# Shaping a nanobody against 5-hydroxyisourate hydrolase

The target is bacterial 5-hydroxyisourate hydrolase: MGYLTTHVLDTARGCPAVGLGIRLERLDDGRAESLSTMVTNDDGRLDSPLLSGAAHRAGTYQLIFSVGDYHAAIGDPNARRFLDVVVVRFRIHEADAHYHVPLLLSPYGYTTYRGS

The starting nanobody, numbered sequentially rather than by an antibody scheme: EVQLVESGGGVVQPGGSLRLSCAASGFTFSKYTMSWVRQAPGKGPEWVSSITGKRGVAMYADSVKGRFTISRDNSKNTLYLQMNSLRPEDTALYYCAKDGFRPEGLNRSSQGTLVTVSS

A model of the two together, with the target as the first chain:
Amino acid sequence: MGYLTTHVLDTARGCPAVGLGIRLERLDDGRAESLSTMVTNDDGRLDSPLLSGAAHRAGTYQLIFSVGDYHAAIGDPNARRFLDVVVVRFRIHEADAHYHVPLLLSPYGYTTYRGS
Amino acid sequence: EVQLVESGGGVVQPGGSLRLSCAASGFTFSKYTMSWVRQAPGKGPEWVSSITGKRGVAMYADSVKGRFTISRDNSKNTLYLQMNSLRPEDTALYYCAKDGFRPEGLNRSSQGTLVTVSS
């Protein structure tokens, strides 16, 4: 069975990013459909996959990370001075595959990739 | 099996307050992020707020920031939503959810509690 997961690490503090909002959208014919809204748990992960089962199907998706809200909530002096929202658009082409799309985050930069 | 039972809904005037409760059973409540989701008449479901398990870190939709407060009592396996300064657009069926907003999971897990804000 295929599923979509993420993990958010606060690289400026060397810890998981806790309480960071994540929205998942599917893009069909130029229209975005919101599929889930999740908040990272105390390990910087989600308690369950963003997509699983029949909902995990081929298509174009994007993850929307509310990094500005996160930085403001933890009192980062650079909150929203550069990054406010990080959008990662990607494609799923194998409905039975696992897609892991983590975010390594600091106030002025991020890294994402297809992990495992 | 996971069971979530919402309560505390009712009819209030604009500017009023309500406190919703969600009694949880069938899982280790303290380990999981919990969420409130609402569905207004004729509209799709909308995420309202979430709170993490152990640390109790809360997040809110922009539409409710400053008016709603999510909380939890892990000793009572209960999730709460304090709703202040209520507006007619807050009228909706409110559900709690284990984890975040998922239309299929939410619609199958509970009946919700109705909040009606009318003048």

All structures and binding outcomes here are computed, not measured.

## The binder loops facing target Asp42, Asp47 and Thr37

The first step gives the binder leucine in place of Arg55 and glutamate in place of Asp99. Arg55 rests against target Asp42 and hydrogen-bonds to it through its backbone. Asp99 lies against the like-charged target Asp47 and bonds to target Ser48.

Our calculations indicate that the pair favors complex formation, making this variant the current lead. Leu55 keeps the old contacts and adds target Val18, while the longer Glu99 reaches target Met38 and the backbone of target Asp47 and Ser48. Either replacement could account for the gain.

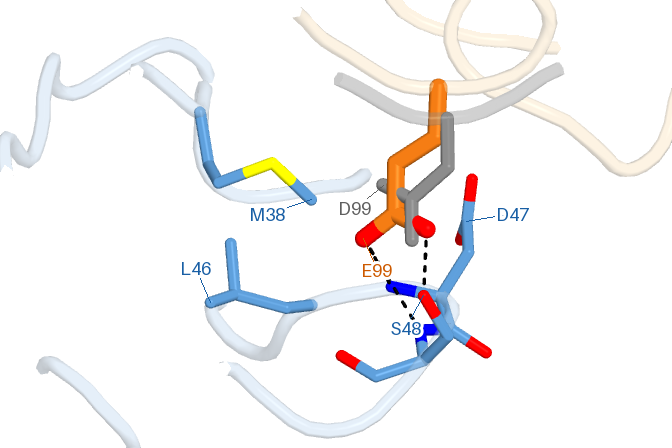
Glutamate (orange) in place of binder Asp99 (gray), with target Met38, Asp47 and Ser48 in blue. Here and below, any dashes link polar atoms that lie close in one sampled model; the text follows the consensus of the predictions, so the two can differ.

Next comes leucine in place of binder Phe101, which leans on target Thr37 and shares a backbone-to-backbone hydrogen bond with it. As a result, predicted affinity increases, and Leu101 joins the current lead. The backbone bond survives without the ring's packing, and binder Arg102 trades a bond to the backbone of target Leu50 for one to that of Ser48. A smaller hydrophobic side chain may let the loop settle more comfortably.

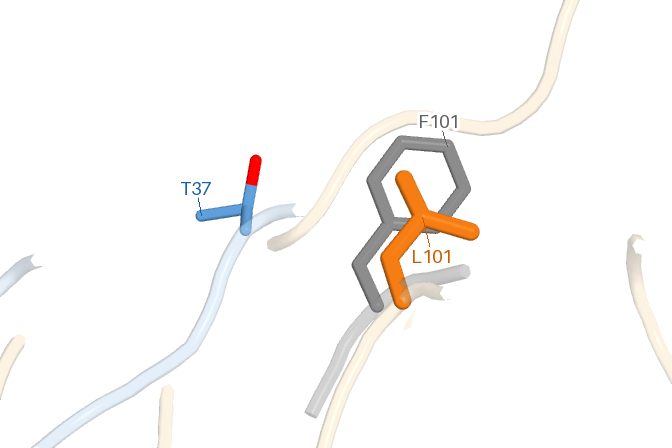
Leucine in place of binder Phe101, beside target Thr37.

The binder now receives valine in place of Thr52 and glycine in place of Arg102. Thr52 touches target Asn41 and bonds to target Asp42. Arg102 lies along target Met38 and Ser48, bonding to the target backbone at Ser48 and Pro49.

The variant's predicted engagement fades sharply, so the current lead stands. No reliable pose emerges. Valine lacks threonine's hydroxyl and glycine has no side chain, so either could cost hydrogen bonds.

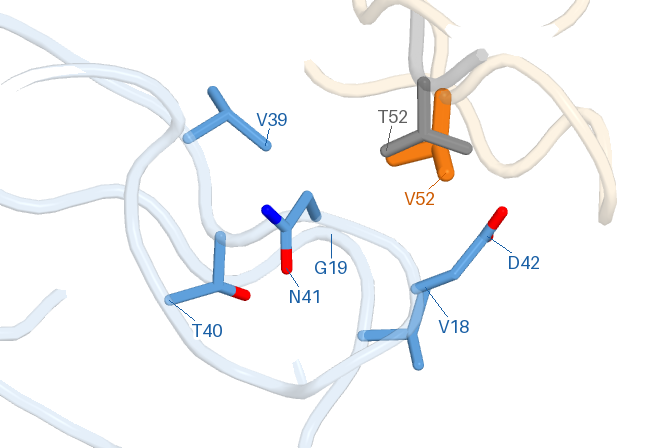
Valine in place of binder Thr52, near target Val39, Asn41 and Asp42.

Another step combines leucine in place of binder Gly53, which only grazes target Asp42, with aspartate in place of binder Arg102, the partner of target Ser48 and Pro49. The computed affinity trails far behind that of the current lead. The complex cannot be modelled with confidence, leaving crowding at 53 and charge reversal at 102 as possible causes.

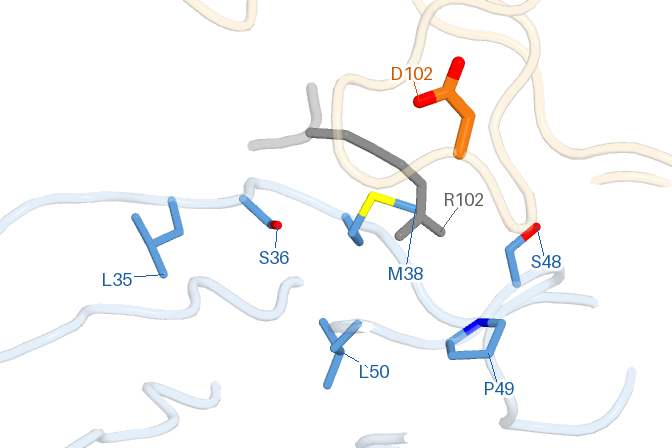
Aspartate in place of binder Arg102, overlaid on the earlier design's pose, near target Met38, Ser48 and Pro49.

Consider serine in place of binder Thr33 together with valine in place of binder Leu101. The old residues use their backbones to bond to target Asp47 and Thr37, respectively. Given both replacements, the binder is expected to bind far worse than the current lead. Both bonds persist, although binder Arg102 loses its bond to the backbone of target Ser48. So small a change hardly explains the drop.

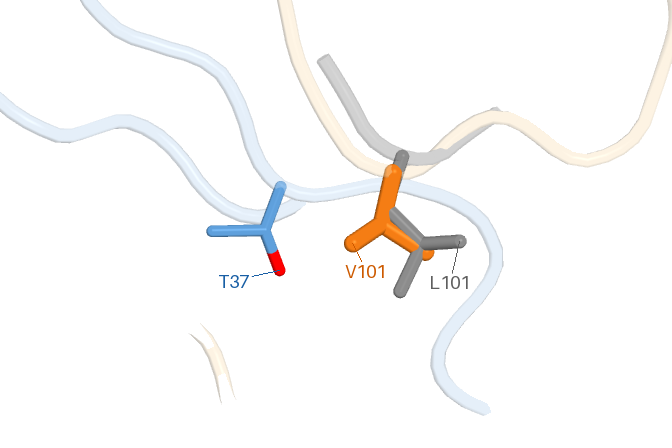
Valine in place of binder Leu101, beside target Thr37.

The following step puts tyrosine in place of binder Lys31, which just brushes target Asp47, and asparagine in place of binder Leu55, which sits against target Val18 and Asp42. Predicted affinity is severely compromised relative to the current lead, and there is no trustworthy pose to inspect. Polar asparagine may suit target Val18 poorly, but the tyrosine could equally be responsible.

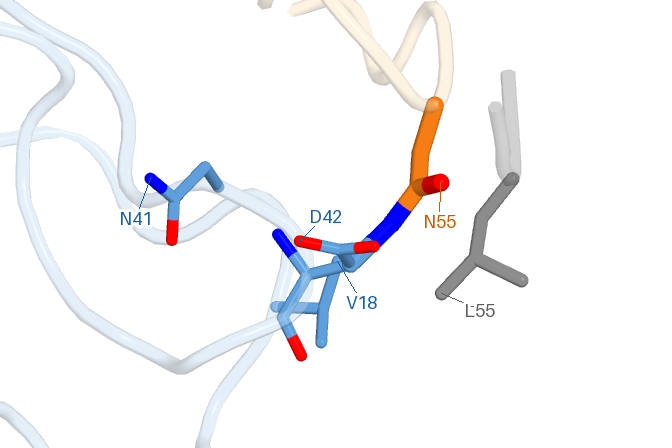
Asparagine in place of binder Leu55, near target Val18, Asn41 and Asp42.

## Along the target strand from Leu35 to Val39

Here the binder takes tyrosine in place of Leu101, whose contact is the backbone bond with target Thr37. Our calculations indicate that this disfavors complex formation compared with the current lead. The bond remains, so the contacts offer no explanation. Still, both phenylalanine and tyrosine rank below leucine, suggesting that an aromatic ring fits less well here.

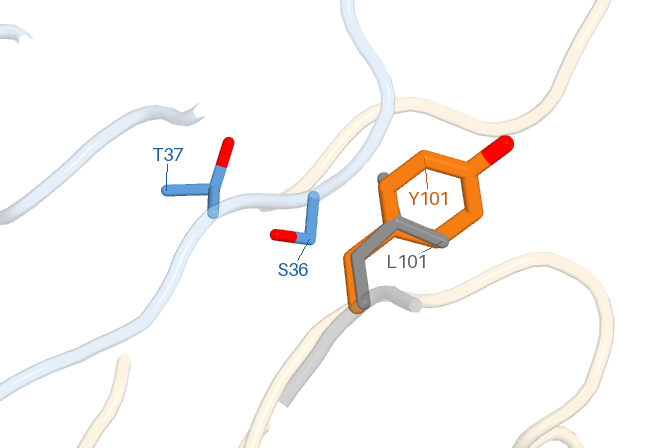
Tyrosine in place of binder Leu101, beside target Ser36 and Thr37.

One position earlier, valine goes in place of binder Gly100, which scarcely meets target Thr37 and Met38. As a result, modelled affinity falls far below that of the current lead. Val100 presses against target Thr37, Met38 and Val39, but among other shifts, binder Trp47 loses target Thr37 and binder Met59 loses target Asp69. The added bulk probably displaces the binder, so extra local contact need not mean a better interface.

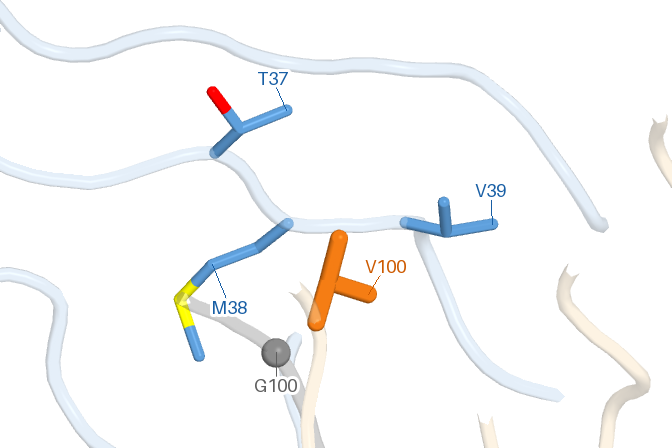
Valine in place of binder Gly100, with target Thr37, Met38 and Val39.

The next step pairs lysine in place of binder Gly53, at the edge of target Asp42, with asparagine in place of binder Arg102, which spans target Met38, Ser48 and Pro49. Engagement is predicted to fade markedly from that of the current lead. Lys53 settles against target Asp42, while the short Asn102 only skims the target strand and binder Thr52 loses target Asn41. Losing arginine's reach is a plausible cause, though the lysine may contribute.

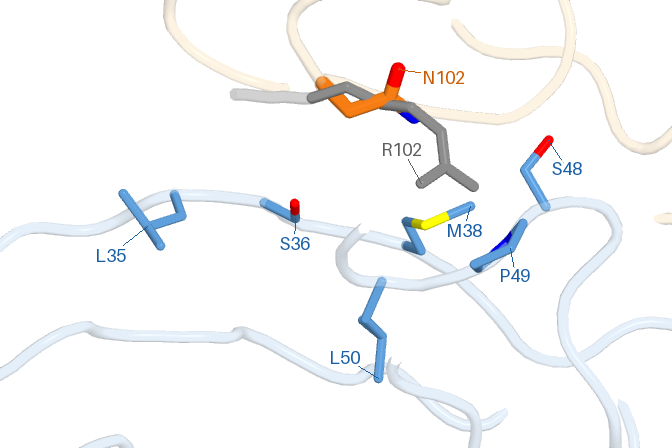
Asparagine in place of binder Arg102, near target Leu35, Ser36, Met38 and Ser48.

Now aspartate goes in place of binder Leu101, the backbone partner of target Thr37. The affinity it is predicted to confer trails the current lead's by a wide margin, and no dependable pose is found. A charged group is costly to strip of water, which may make it a poor fit so close to the target strand.

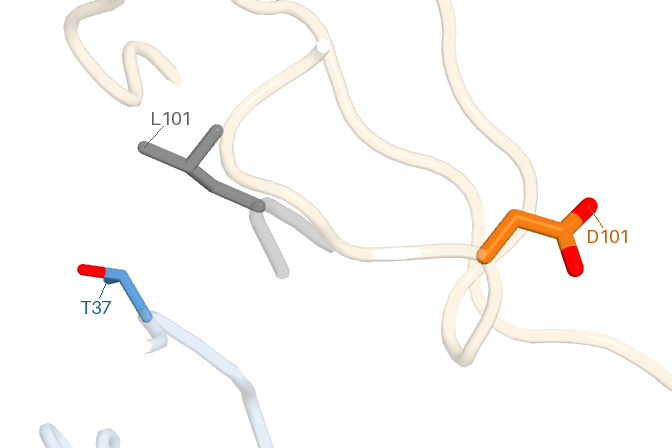
Aspartate in place of binder Leu101, overlaid on the earlier design's pose, beside target Thr37.

Glutamate in place of binder Arg102 alters only the residue that lies on target Met38 and bonds to the target backbone at Ser48 and Pro49. With this replacement, the binder is expected to bind far worse than the current lead. Glu102 manages just a bond to the side chain of target Ser48. Arginine can donate hydrogen bonds to backbone carbonyls and glutamate cannot, which probably matters here.

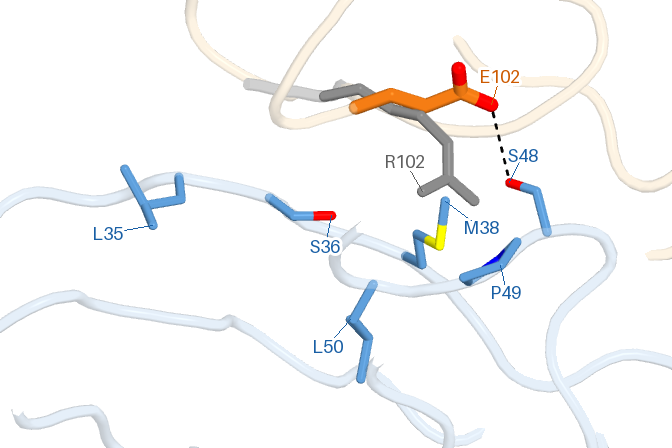
Glutamate in place of binder Arg102, near target Met38, Ser48 and Pro49.

Then comes phenylalanine in place of binder Gly100, again starting from faint contact with target Thr37 and Met38. Computed affinity is heavily compromised, and the current lead stays. The ring lodges against target Met38 and Ser48, but the backbone bond between binder Leu101 and target Thr37 disappears. As with valine, a side chain here seems to push the binder out of position.

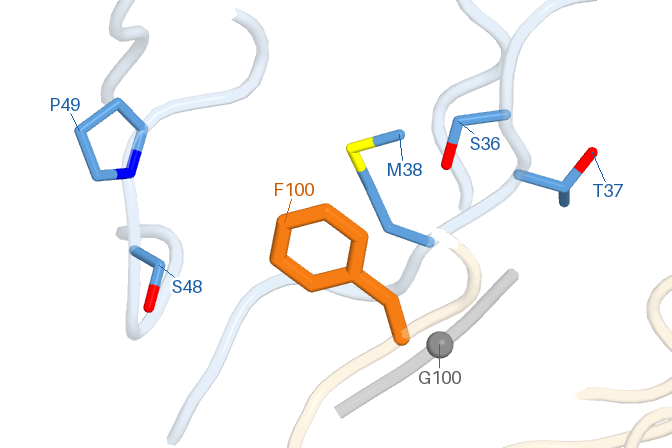
Phenylalanine in place of binder Gly100, near target Thr37, Met38 and Ser48.

## The flanks at target Val18 and Leu35

This step puts histidine in place of binder Leu55, which contacts target Val18 and Asp42. Our calculations indicate that it makes complex formation less favorable than in the current lead. His55 adds a hydrogen bond to target Asp42 but gives up target Val18, suggesting that the hydrophobic contact is worth more than the extra bond.

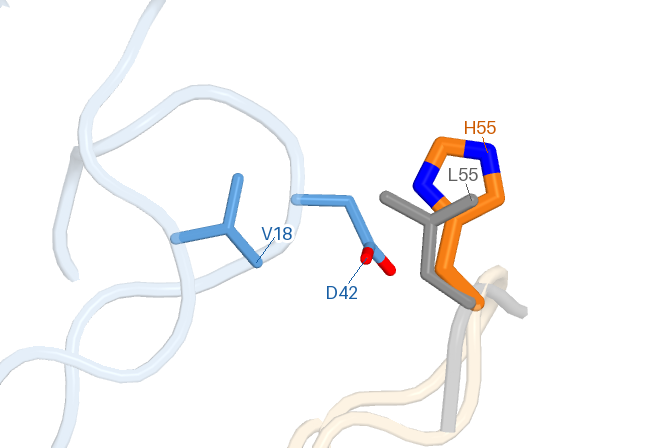
Histidine in place of binder Leu55, with target Val18 and Asp42.

Next are glutamate in place of binder Lys54, whose backbone bonds to target Asp42, and leucine in place of binder Pro103, which rests on target Leu35. As a result, predicted affinity increases, and both replacements enter the current lead.

Glu54 keeps the same backbone bond. Leu103 touches target Ser34 and Leu35 and forms a backbone-to-backbone bond with the latter, while binder Arg102 shifts a backbone contact from target Ser48 to Leu50. Proline has a constrained backbone and no amide hydrogen, so replacing it may allow closer pairing with the target strand, though its effect cannot be separated from that of Glu54.

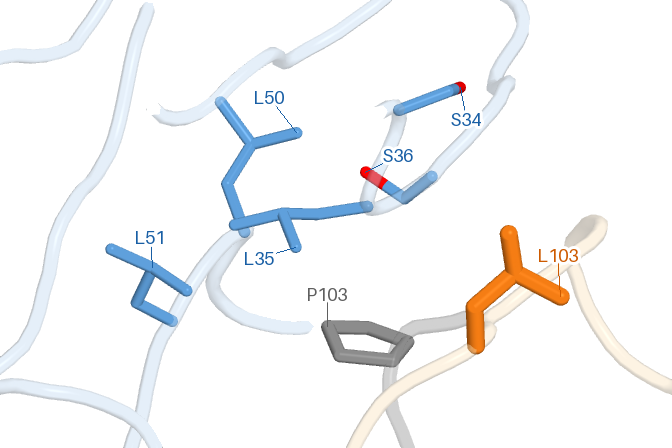
Leucine in place of binder Pro103, near target Ser34, Leu35 and Leu50.

The binder then takes isoleucine in place of Gly100, which lightly touches target Thr37 and Met38, and valine in place of Arg102, now bonded to target Ser48, Pro49 and Leu50. Modelled engagement fades steeply from that of the current lead. Ile100 meets target Thr37 and Met38, and Val102 meets target Ser36, but the arginine's bonds vanish, as does the bond from binder Leu101 to target Thr37. Crowding and lost hydrogen bonds may both contribute.

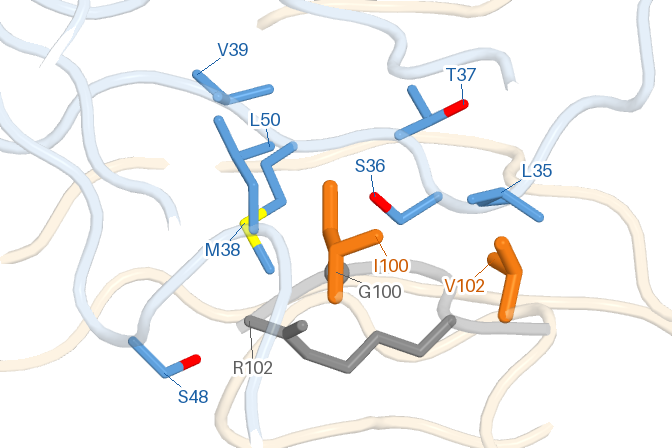
Isoleucine in place of binder Gly100 and valine in place of binder Arg102, near target Ser36, Thr37, Met38 and Ser48.

A further step brings alanine in place of binder Gly100, barely in reach of target Thr37 and Met38, and leucine in place of binder Glu104, which lies against target Leu35. The predicted affinity falls far short of the current lead's. Ala100 contacts target Met38 and Leu104 adds target Ala55, while binder Met59 moves from target Asp69 to Gly19. Even a methyl group may be too much at 100, but Leu104 could also be the cause.

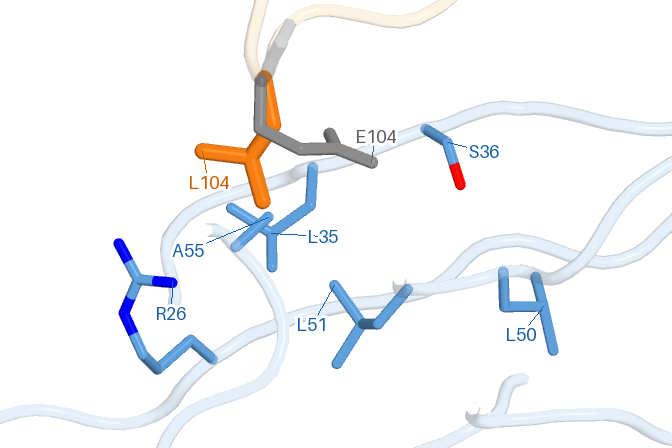
Leucine in place of binder Glu104, near target Leu35 and Ala55.

## The interface as a whole

The best design carries Glu54, Leu55, Glu99, Leu101 and Leu103. It is predicted to bind far better than the starting nanobody, with a confidently modelled interface.

Its sequence is: EVQLVESGGGVVQPGGSLRLSCAASGFTFSKYTMSWVRQAPGKGPEWVSSITGELGVAMYADSVKGRFTISRDNSKNTLYLQMNSLRPEDTALYYCAKEGLRLEGLNRSSQGTLVTVSS

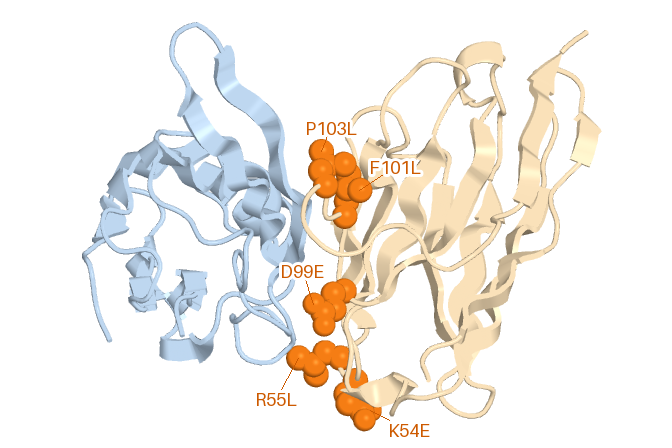
The final complex, with the target pale blue, the binder pale orange and side chains that differ from the start as orange spheres.

The predictions favor a binder loop that pairs its backbone with target Thr37 and Leu35. Within that loop they prefer glycine at 100, leucine at 101 and the long hydrogen-bond donor arginine at 102, reaching target Ser48 through Leu50. Binder Glu99 and Leu103 also belong to the favored design, although each arrives with a second replacement.

Near target Val18 and Asp42, the predictions favor hydrophobic leucine at binder position 55. The best design also keeps hydrogen bonds from binder Thr52 to target Asp42 and from the backbone of binder Thr33 to target Asp47, plus a salt bridge between binder Lys65 and target Asp69.

On the binder, the predictions argue against bulk at 100, aromatic or acidic residues at 101, an acidic residue at 102 and histidine at 55. New contacts appear to be a poor trade when they cost the hydrogen bonds to the target's backbone.